# Mutating a minibinder against a DUF3060 domain-containing protein

The target is a DUF3060 domain-containing protein from an Alphaproteobacteria bacterium.

Target sequence: MARRASVFAAVLAGAAGMTAAAQASVNFAGTNSSFAGDCGGQDASLAGSGNAVTIRGDCRSLQIFGDGNRVLVDMAAGGSIKVYGSNNQVSWSSQGEVEVTTNGPGNTVSRAR

Starting binder sequence: SLSFPTKQADRLNEYAPDLSDAEKIKILKKVIEENPDLSDEELSEKYSSPEAVKEVAERILSQ

In silico complex, binder last:
Amino acid sequence: MARRASVFAAVLAGAAGMTAAAQASVNFAGTNSSFAGDCGGQDASLAGSGNAVTIRGDCRSLQIFGDGNRVLVDMAAGGSIKVYGSNNQVSWSSQGEVEVTTNGPGNTVSRAR
Amino acid sequence: SLSFPTKQADRLNEYAPDLSDAEKIKILKKVIEENPDLSDEELSEKYSSPEAVKEVAERILSQ
């Protein structure tokens, strides 16, 4: 009777049902990694270098702190993109205007749709 | 308006890997707010060592 109950207490990382954020601001920090998320109409921030990042959900803001990142992002109309670093490639889509500010050399921020 | 946030992001990832992504982002934004007048070189000297990175992280996260 008791011999089975004690085993199930082990909760392991990587269990099924690990679902990334659905309706919250996105915060990603990584190096040479991939990330896909949904900002749920809120903010997205990326910190690190060499990352490939896809963010959906009509974000009101995107901030990038790093070098050599590739980012695909859905932006809300009237949103803003701020890039701090070098050699980042940002492709954004929006139903309207998006304000873009870049600091550093070699950044490419362009509208896909 | 310089490359400081990029170097500090890498330092946080390297020297404070136990912090969550949200905590690392909070620290970066706060450091920029607190040091509007310092150059990249000055900020790098102030926040480049593992000890300095951990100290600033602890201070900001305790606020």

All structures and effects on binding here are a computational model's plausible guesses, and none has been measured.

## Step 1: A9G and D21K

The starting design is the first incumbent, the design to beat. Its A9, in helix 1, rests against target A47. Its D21, in helix 2, lies against target N27, F28 and A29 and hydrogen-bonds to the backbone of A29.

The A9G and D21K variant is predicted to bind the target far worse. It has no reliable placement on the target. Glycine may loosen the helix, and lysine cannot accept a hydrogen bond as aspartate does, but this step cannot separate the effects.

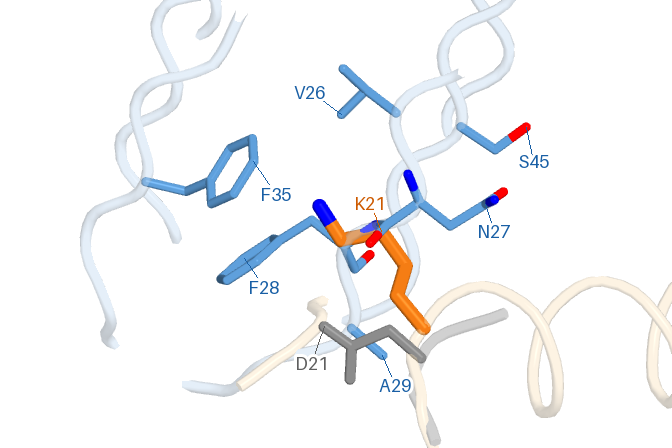
D21K overlaid on the earlier pose, with the old side chain gray, the new one orange, and target residues including N27, F28 and A29 blue. Here and below, any dashes link polar atoms that lie close in one sampled model; a bond that most other predictions lack is treated as absent in the text.

## Step 2: I25A

Binder I25, in helix 2, touches N27, S45 and A47 on the target's strands. Alanine trims it to a methyl group.

With I25A in place, the modelled binder falls far short of the incumbent. No convincing bound arrangement emerges, which suggests that isoleucine's nonpolar bulk is needed to seat the helix across the strands.

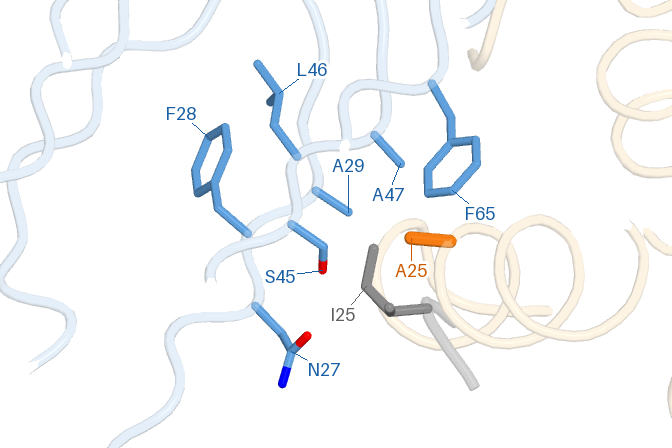
I25A beside target residues including N27, S45 and A47.

## Step 3: A22E

Binder A22, in helix 2, touches target N27. Glutamate adds length and a negative charge.

The prediction flags A22E as possibly making no difference to affinity, and the incumbent stays. E22 still touches target N27, while binder N13 now meets target G30 and hydrogen-bonds to its backbone. Extra contacts need not make a better design.

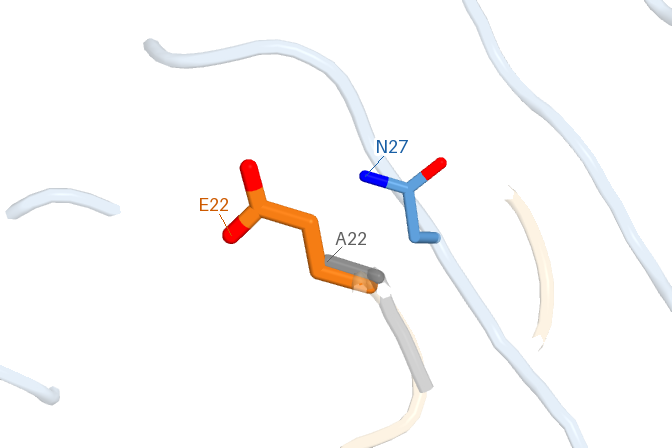
A22E next to target N27.

## Step 4: L28P

Binder L28, in helix 2, leans on the aromatic ring of target F65. Here it becomes proline.

L28P is predicted to disfavor binding to the target. The variant's position is too uncertain for contacts to be read. Proline lacks the backbone NH that a helix uses for hydrogen bonding, so it probably distorts helix 2.

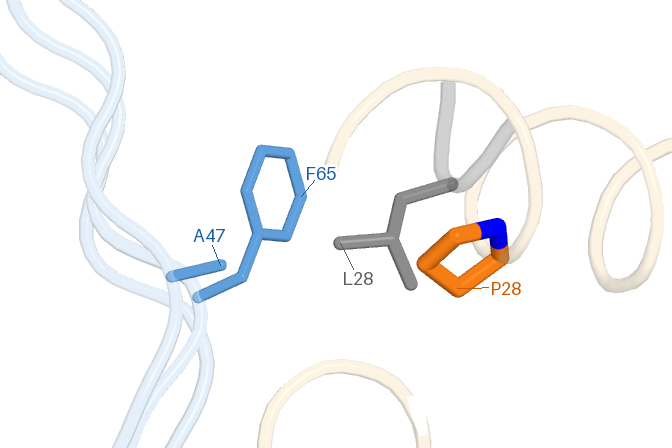
L28P near target A47 and F65.

## Step 5: D21W

Tryptophan replaces binder D21, the small, charged residue that lies against target N27, F28 and A29 and bonds to the backbone there.

Compared with the incumbent, D21W produces much looser predicted binding. The model cannot place this variant with confidence. The large indole probably fits poorly so near the strand, and it cannot reproduce the carboxylate's hydrogen bonding.

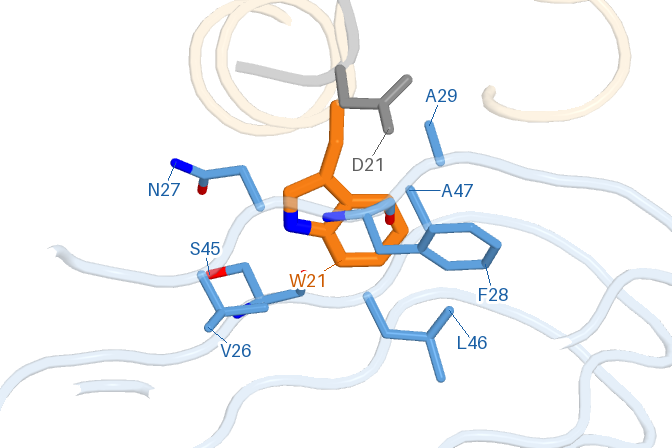
D21W overlaid on the earlier pose, with target residues including N27, F28 and A29.

## Step 6: D21K and I25G

These helix 2 positions lie a turn apart. Binder D21 bonds to the backbone of target A29, and binder I25 covers target N27, S45 and A47.

The double variant is expected to bind the target far worse. It lacks a dependable bound position. Losing a polar anchor and a nonpolar one together would fit the earlier results, although neither mutation is tested alone.

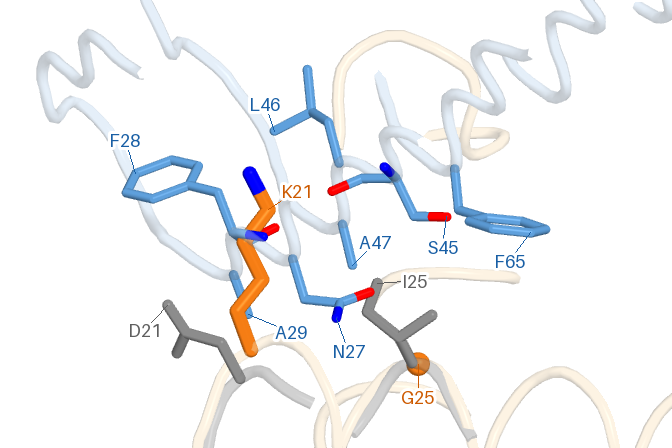
I25G and D21K overlaid on the earlier pose, with target residues including N27, A29, S45 and A47.

## Step 7: A22S and L28I

In helix 2, binder A22 touches target N27 and binder L28 touches target F65. A22S adds a hydroxyl, and L28I moves a branch closer to the backbone.

With both in place, the binder appears in the model to outbind the incumbent, and it takes over that role. S22 and I28 keep the same partners. Elsewhere, binder S3 hydrogen-bonds to target D67 through backbone and side chain, and binder T6 bonds to that residue's backbone. Binder P5, T6 and A9 lose their packing against target Y84, G66 and A47, respectively. A subtle resettling toward D67 may explain the gain, but neither mutation can be credited alone.

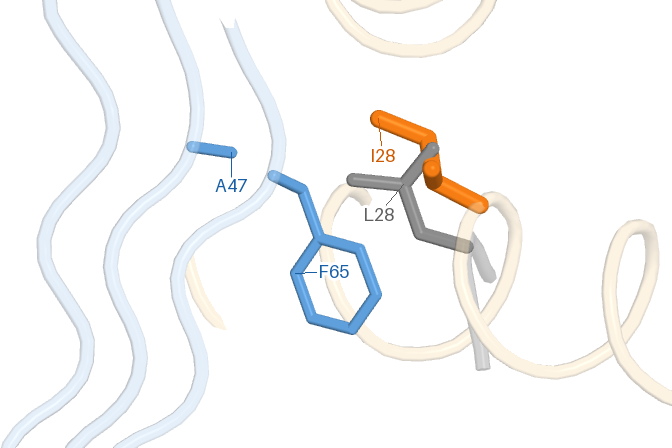
L28I beside target A47 and F65.

## Step 8: K29R

In the new incumbent, K29 of helix 2 hydrogen-bonds to target Q63 and lies against both Q63 and F65. Arginine keeps the positive charge but spreads it over a flat guanidinium group.

K29R is flagged for a possible large gain in predicted affinity, and it is carried forward. R29 rests on target F65, with no bond to Q63 in this model. Binder P5 regains target Y84, and binder I25 reaches target F28. The flat group may suit the F65 ring better than lysine's tip does, helping the rest of the interface settle.

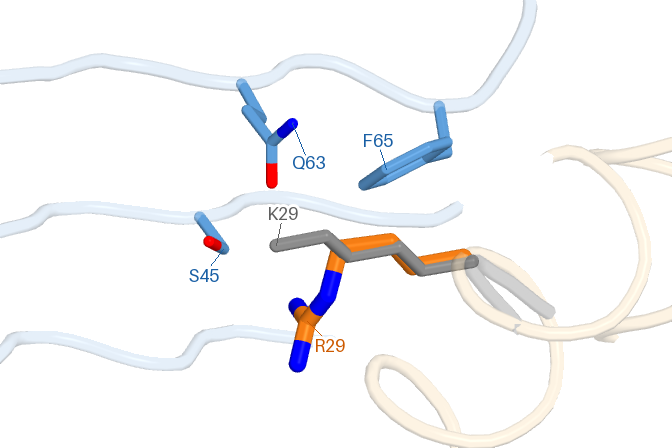
K29R with target S45, Q63 and F65.

## Step 9: P5R and S22G

Binder P5, in helix 1, sits against target F65 and Y84. Binder S22, in helix 2, touches target N27.

Together, P5R and S22G strongly disfavor binding in the prediction. R5 keeps both aromatic partners, but G22 only grazes N27, and the binder shifts. Its L2, T6 and A9 pick up target N103, G85 and A47, respectively, while its hydrogen bonds from S3 and T6 to target D67 disappear. The new packing seems a poor trade for those bonds, and either mutation could be responsible.

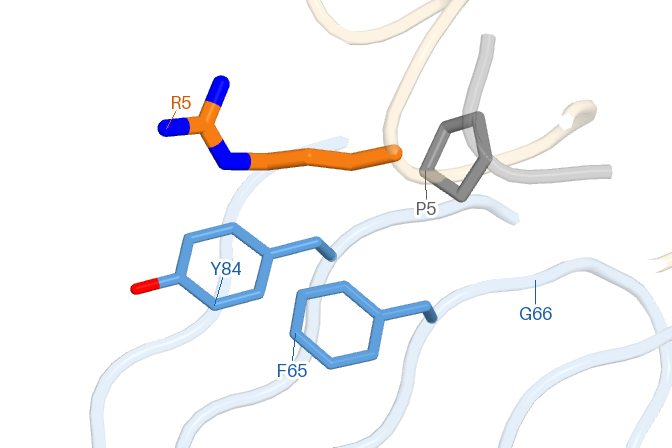
P5R with target F65, G66 and Y84.

## Step 10: D21E

Binder D21 now contacts target F28 and A29, still bonding to the latter's backbone. Glutamate carries the same charge one methylene farther out.

Relative to the incumbent, D21E gives much weaker computed binding. E21 touches A29 but loses both the hydrogen bond and F28. Charge alone is evidently not enough: aspartate's shorter reach probably puts the carboxylate just where the target backbone can meet it.

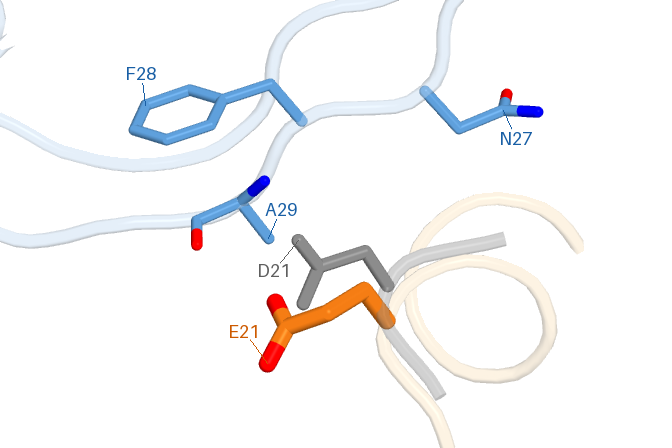
D21E beside target N27, F28 and A29.

## Step 11: R29H

Binder R29 lies against target F65. Histidine offers a shorter side chain ending in a mostly uncharged ring.

The R29H variant is predicted to bind the target far worse. H29 still touches F65, so the contacts do not explain the loss. Arginine's reach or charged tip may matter.

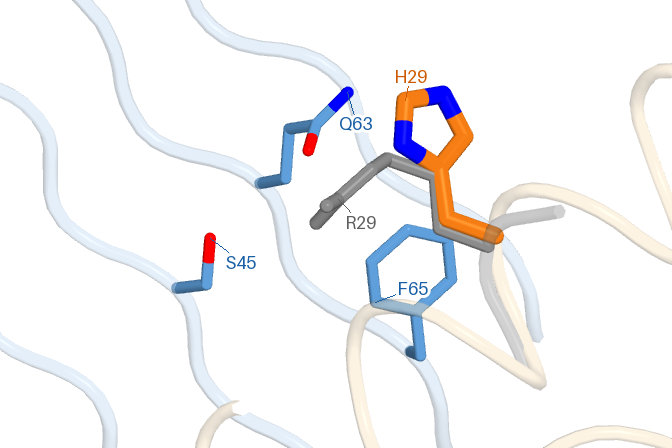
R29H near target S45, Q63 and F65.

## Step 12: L2E

Binder L2, in the loop before helix 1, only brushes target D67. The mutation swaps a nonpolar side chain for an acidic one.

With L2E in place, the binder appears to match the incumbent in predicted binding, and the mutation is not kept. E2 also hardly meets D67, so the like charges probably have room to avoid each other.

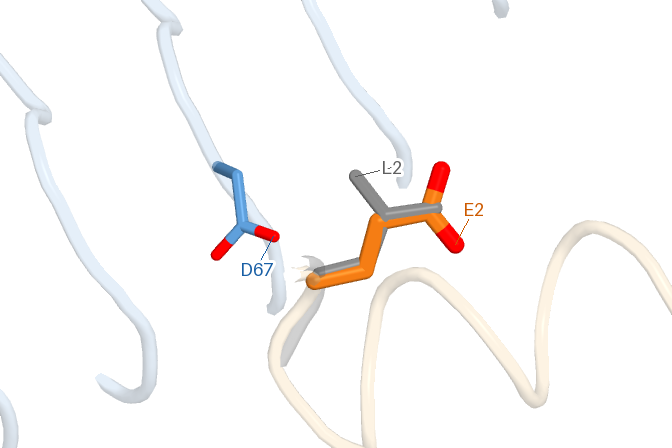
L2E near target D67.

## Step 13: R29Q

Glutamine puts a neutral amide at binder position 29, where arginine rests on target F65.

The model flags R29Q for a possible loss of affinity, though a milder one than with histidine. Q29 keeps the F65 contact and hydrogen-bonds to target Q63. That bond may partly make up for the missing guanidinium.

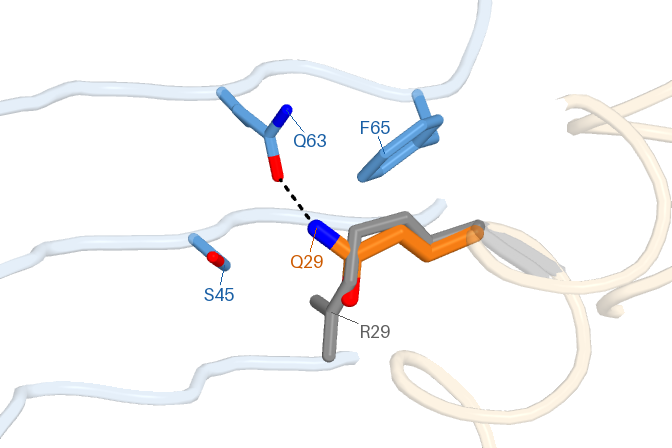
R29Q with target S45, Q63 and F65.

## Step 14: S3K and R29Y

Binder S3, in the opening loop, hydrogen-bonds to target D67 and touches target G85. Binder R29 contacts target F65.

The S3K and R29Y pair is computed to weigh heavily against binding. K3 finds no lasting partner, despite the negative charge on D67, while Y29 bonds to target S45 and lies against Q63 and F65. The binder moves: its A9 meets target A47, its D10 bonds to target S49, and its N13 bonds to the backbone of target G30. Meanwhile its T6 loses the D67 backbone bond, and its I25 leaves target F28 and L46. Those losses plausibly outweigh the gains, though the blame cannot be divided between the mutations.

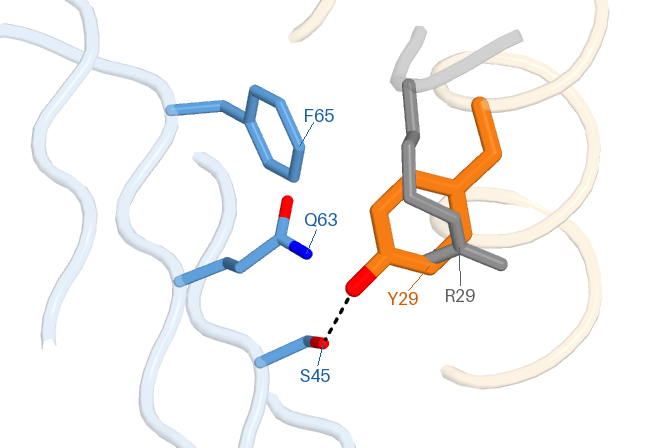
R29Y beside target S45, Q63 and F65.

## Step 15: E14K

Binder E14, in helix 1, has no consistent contact with the target. Lysine reverses its charge.

Compared with the incumbent, E14K produces roughly equivalent predicted binding and is not adopted. K14 finds no regular partner either, which probably explains the indifference.

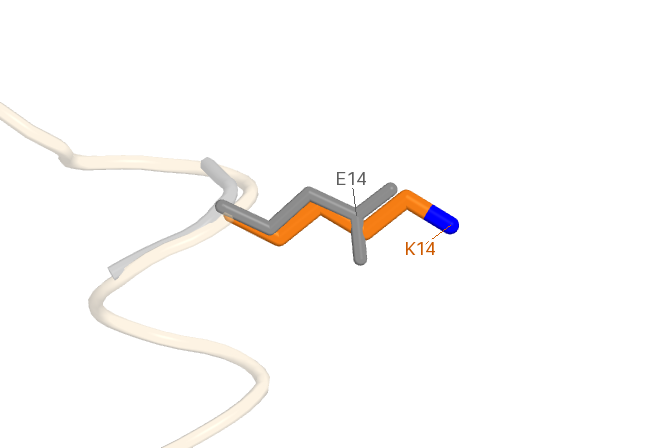
E14K, with no target residue close enough to be drawn.

## Step 16: R29M

Methionine replaces binder R29, setting a flexible, nonpolar chain where arginine meets target F65.

The R29M variant is expected to bind the target much less well. M29 still lies against F65, so the contacts again leave the loss unexplained. Simply covering the ring appears insufficient.

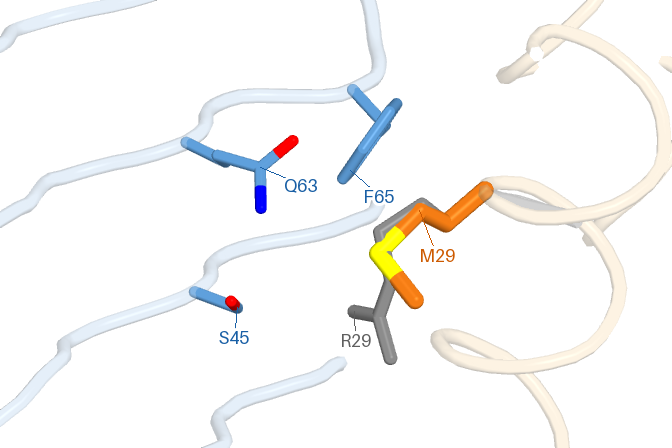
R29M near target S45, Q63 and F65.

## Step 17: I28L and I32R

In helix 2, binder I28 touches target F65, and binder I32 spans target F65 and Y84. I28L restores the starting leucine, and I32R introduces a charge.

With both in place, the binder is predicted to underperform the incumbent by a wide margin. L28 keeps F65, but R32 touches only Y84, and binder I25 loses target F28 and F65. Arginine may disrupt the nonpolar cover over F65, although the return to leucine could also contribute.

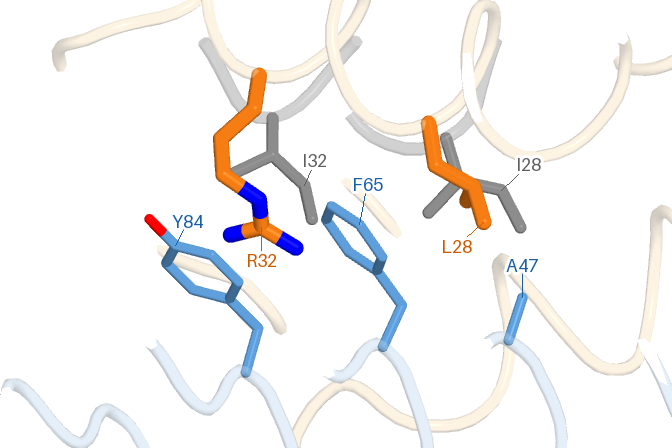
I32R and I28L with target A47, F65 and Y84.

## Step 18: A9L

Binder A9, in helix 1, touches target A47 in the starting design but has no stable partner in the incumbent. Leucine is a longer, branched, nonpolar replacement.

A9L is predicted to favor binding to the target, and the variant becomes the incumbent. L9 reaches target A29 and A47, and binder R29 gains a hydrogen bond to target Q63. The target's small alanines probably leave a space above the strands that leucine can fill.

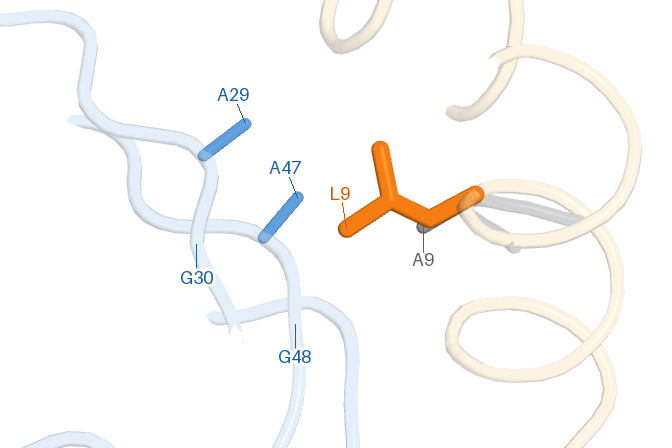
A9L with target A29, G30, A47 and G48.

## The design with A9L, A22S, L28I and K29R

The best design overall carries these four mutations. It is predicted to bind far better than the starting design, and its interface is modelled with confidence.

Final binder sequence: SLSFPTKQLDRLNEYAPDLSDSEKIKIIRKVIEENPDLSDEELSEKYSSPEAVKEVAERILSQ

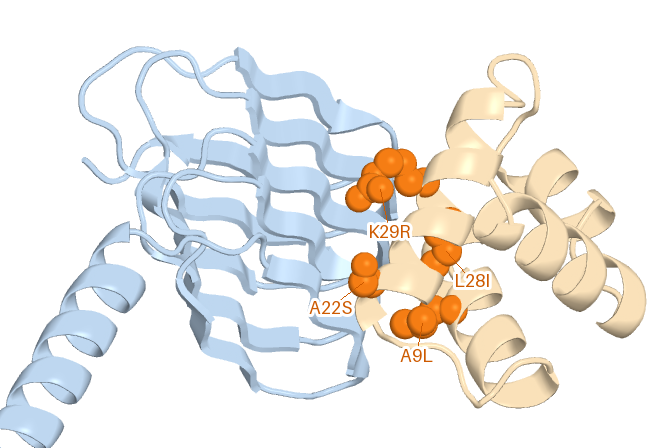
The final complex, with the target pale blue, the binder pale orange, and the side chains that differ from the start shown as orange spheres.

## What this target wants from a binder

The predictions favor a nonpolar surface laid across the target's strands. Binder I25 is central, touching target N27, F28, S45, L46, A47 and F65. Binder L9 covers target A29 and A47, while binder P5, I28 and I32 gather around target F65, with P5 and I32 also reaching target Y84.

Around that surface, they favor specific polar side chains. Binder position 21 does best with aspartate, bonded to the backbone of target A29. Binder position 29 does best with arginine, which in the final model rests on target F65 and bonds to target S45 and Q63. The small hydroxyl residues at binder S3 and T6 hold target D67, and both variants that give up bonds there fare much worse, though each carries two mutations.

The predictions argue against shrinking binder I25, putting proline into helix 2, or replacing binder D21 or R29, even with a residue of the same charge. More tentatively, they discourage arginine at binder positions 5 and 32. Binder positions 2 and 14 tolerate the charge changes tried, and position 22 accepts alanine, glutamate or serine, so these look like the safest places to vary.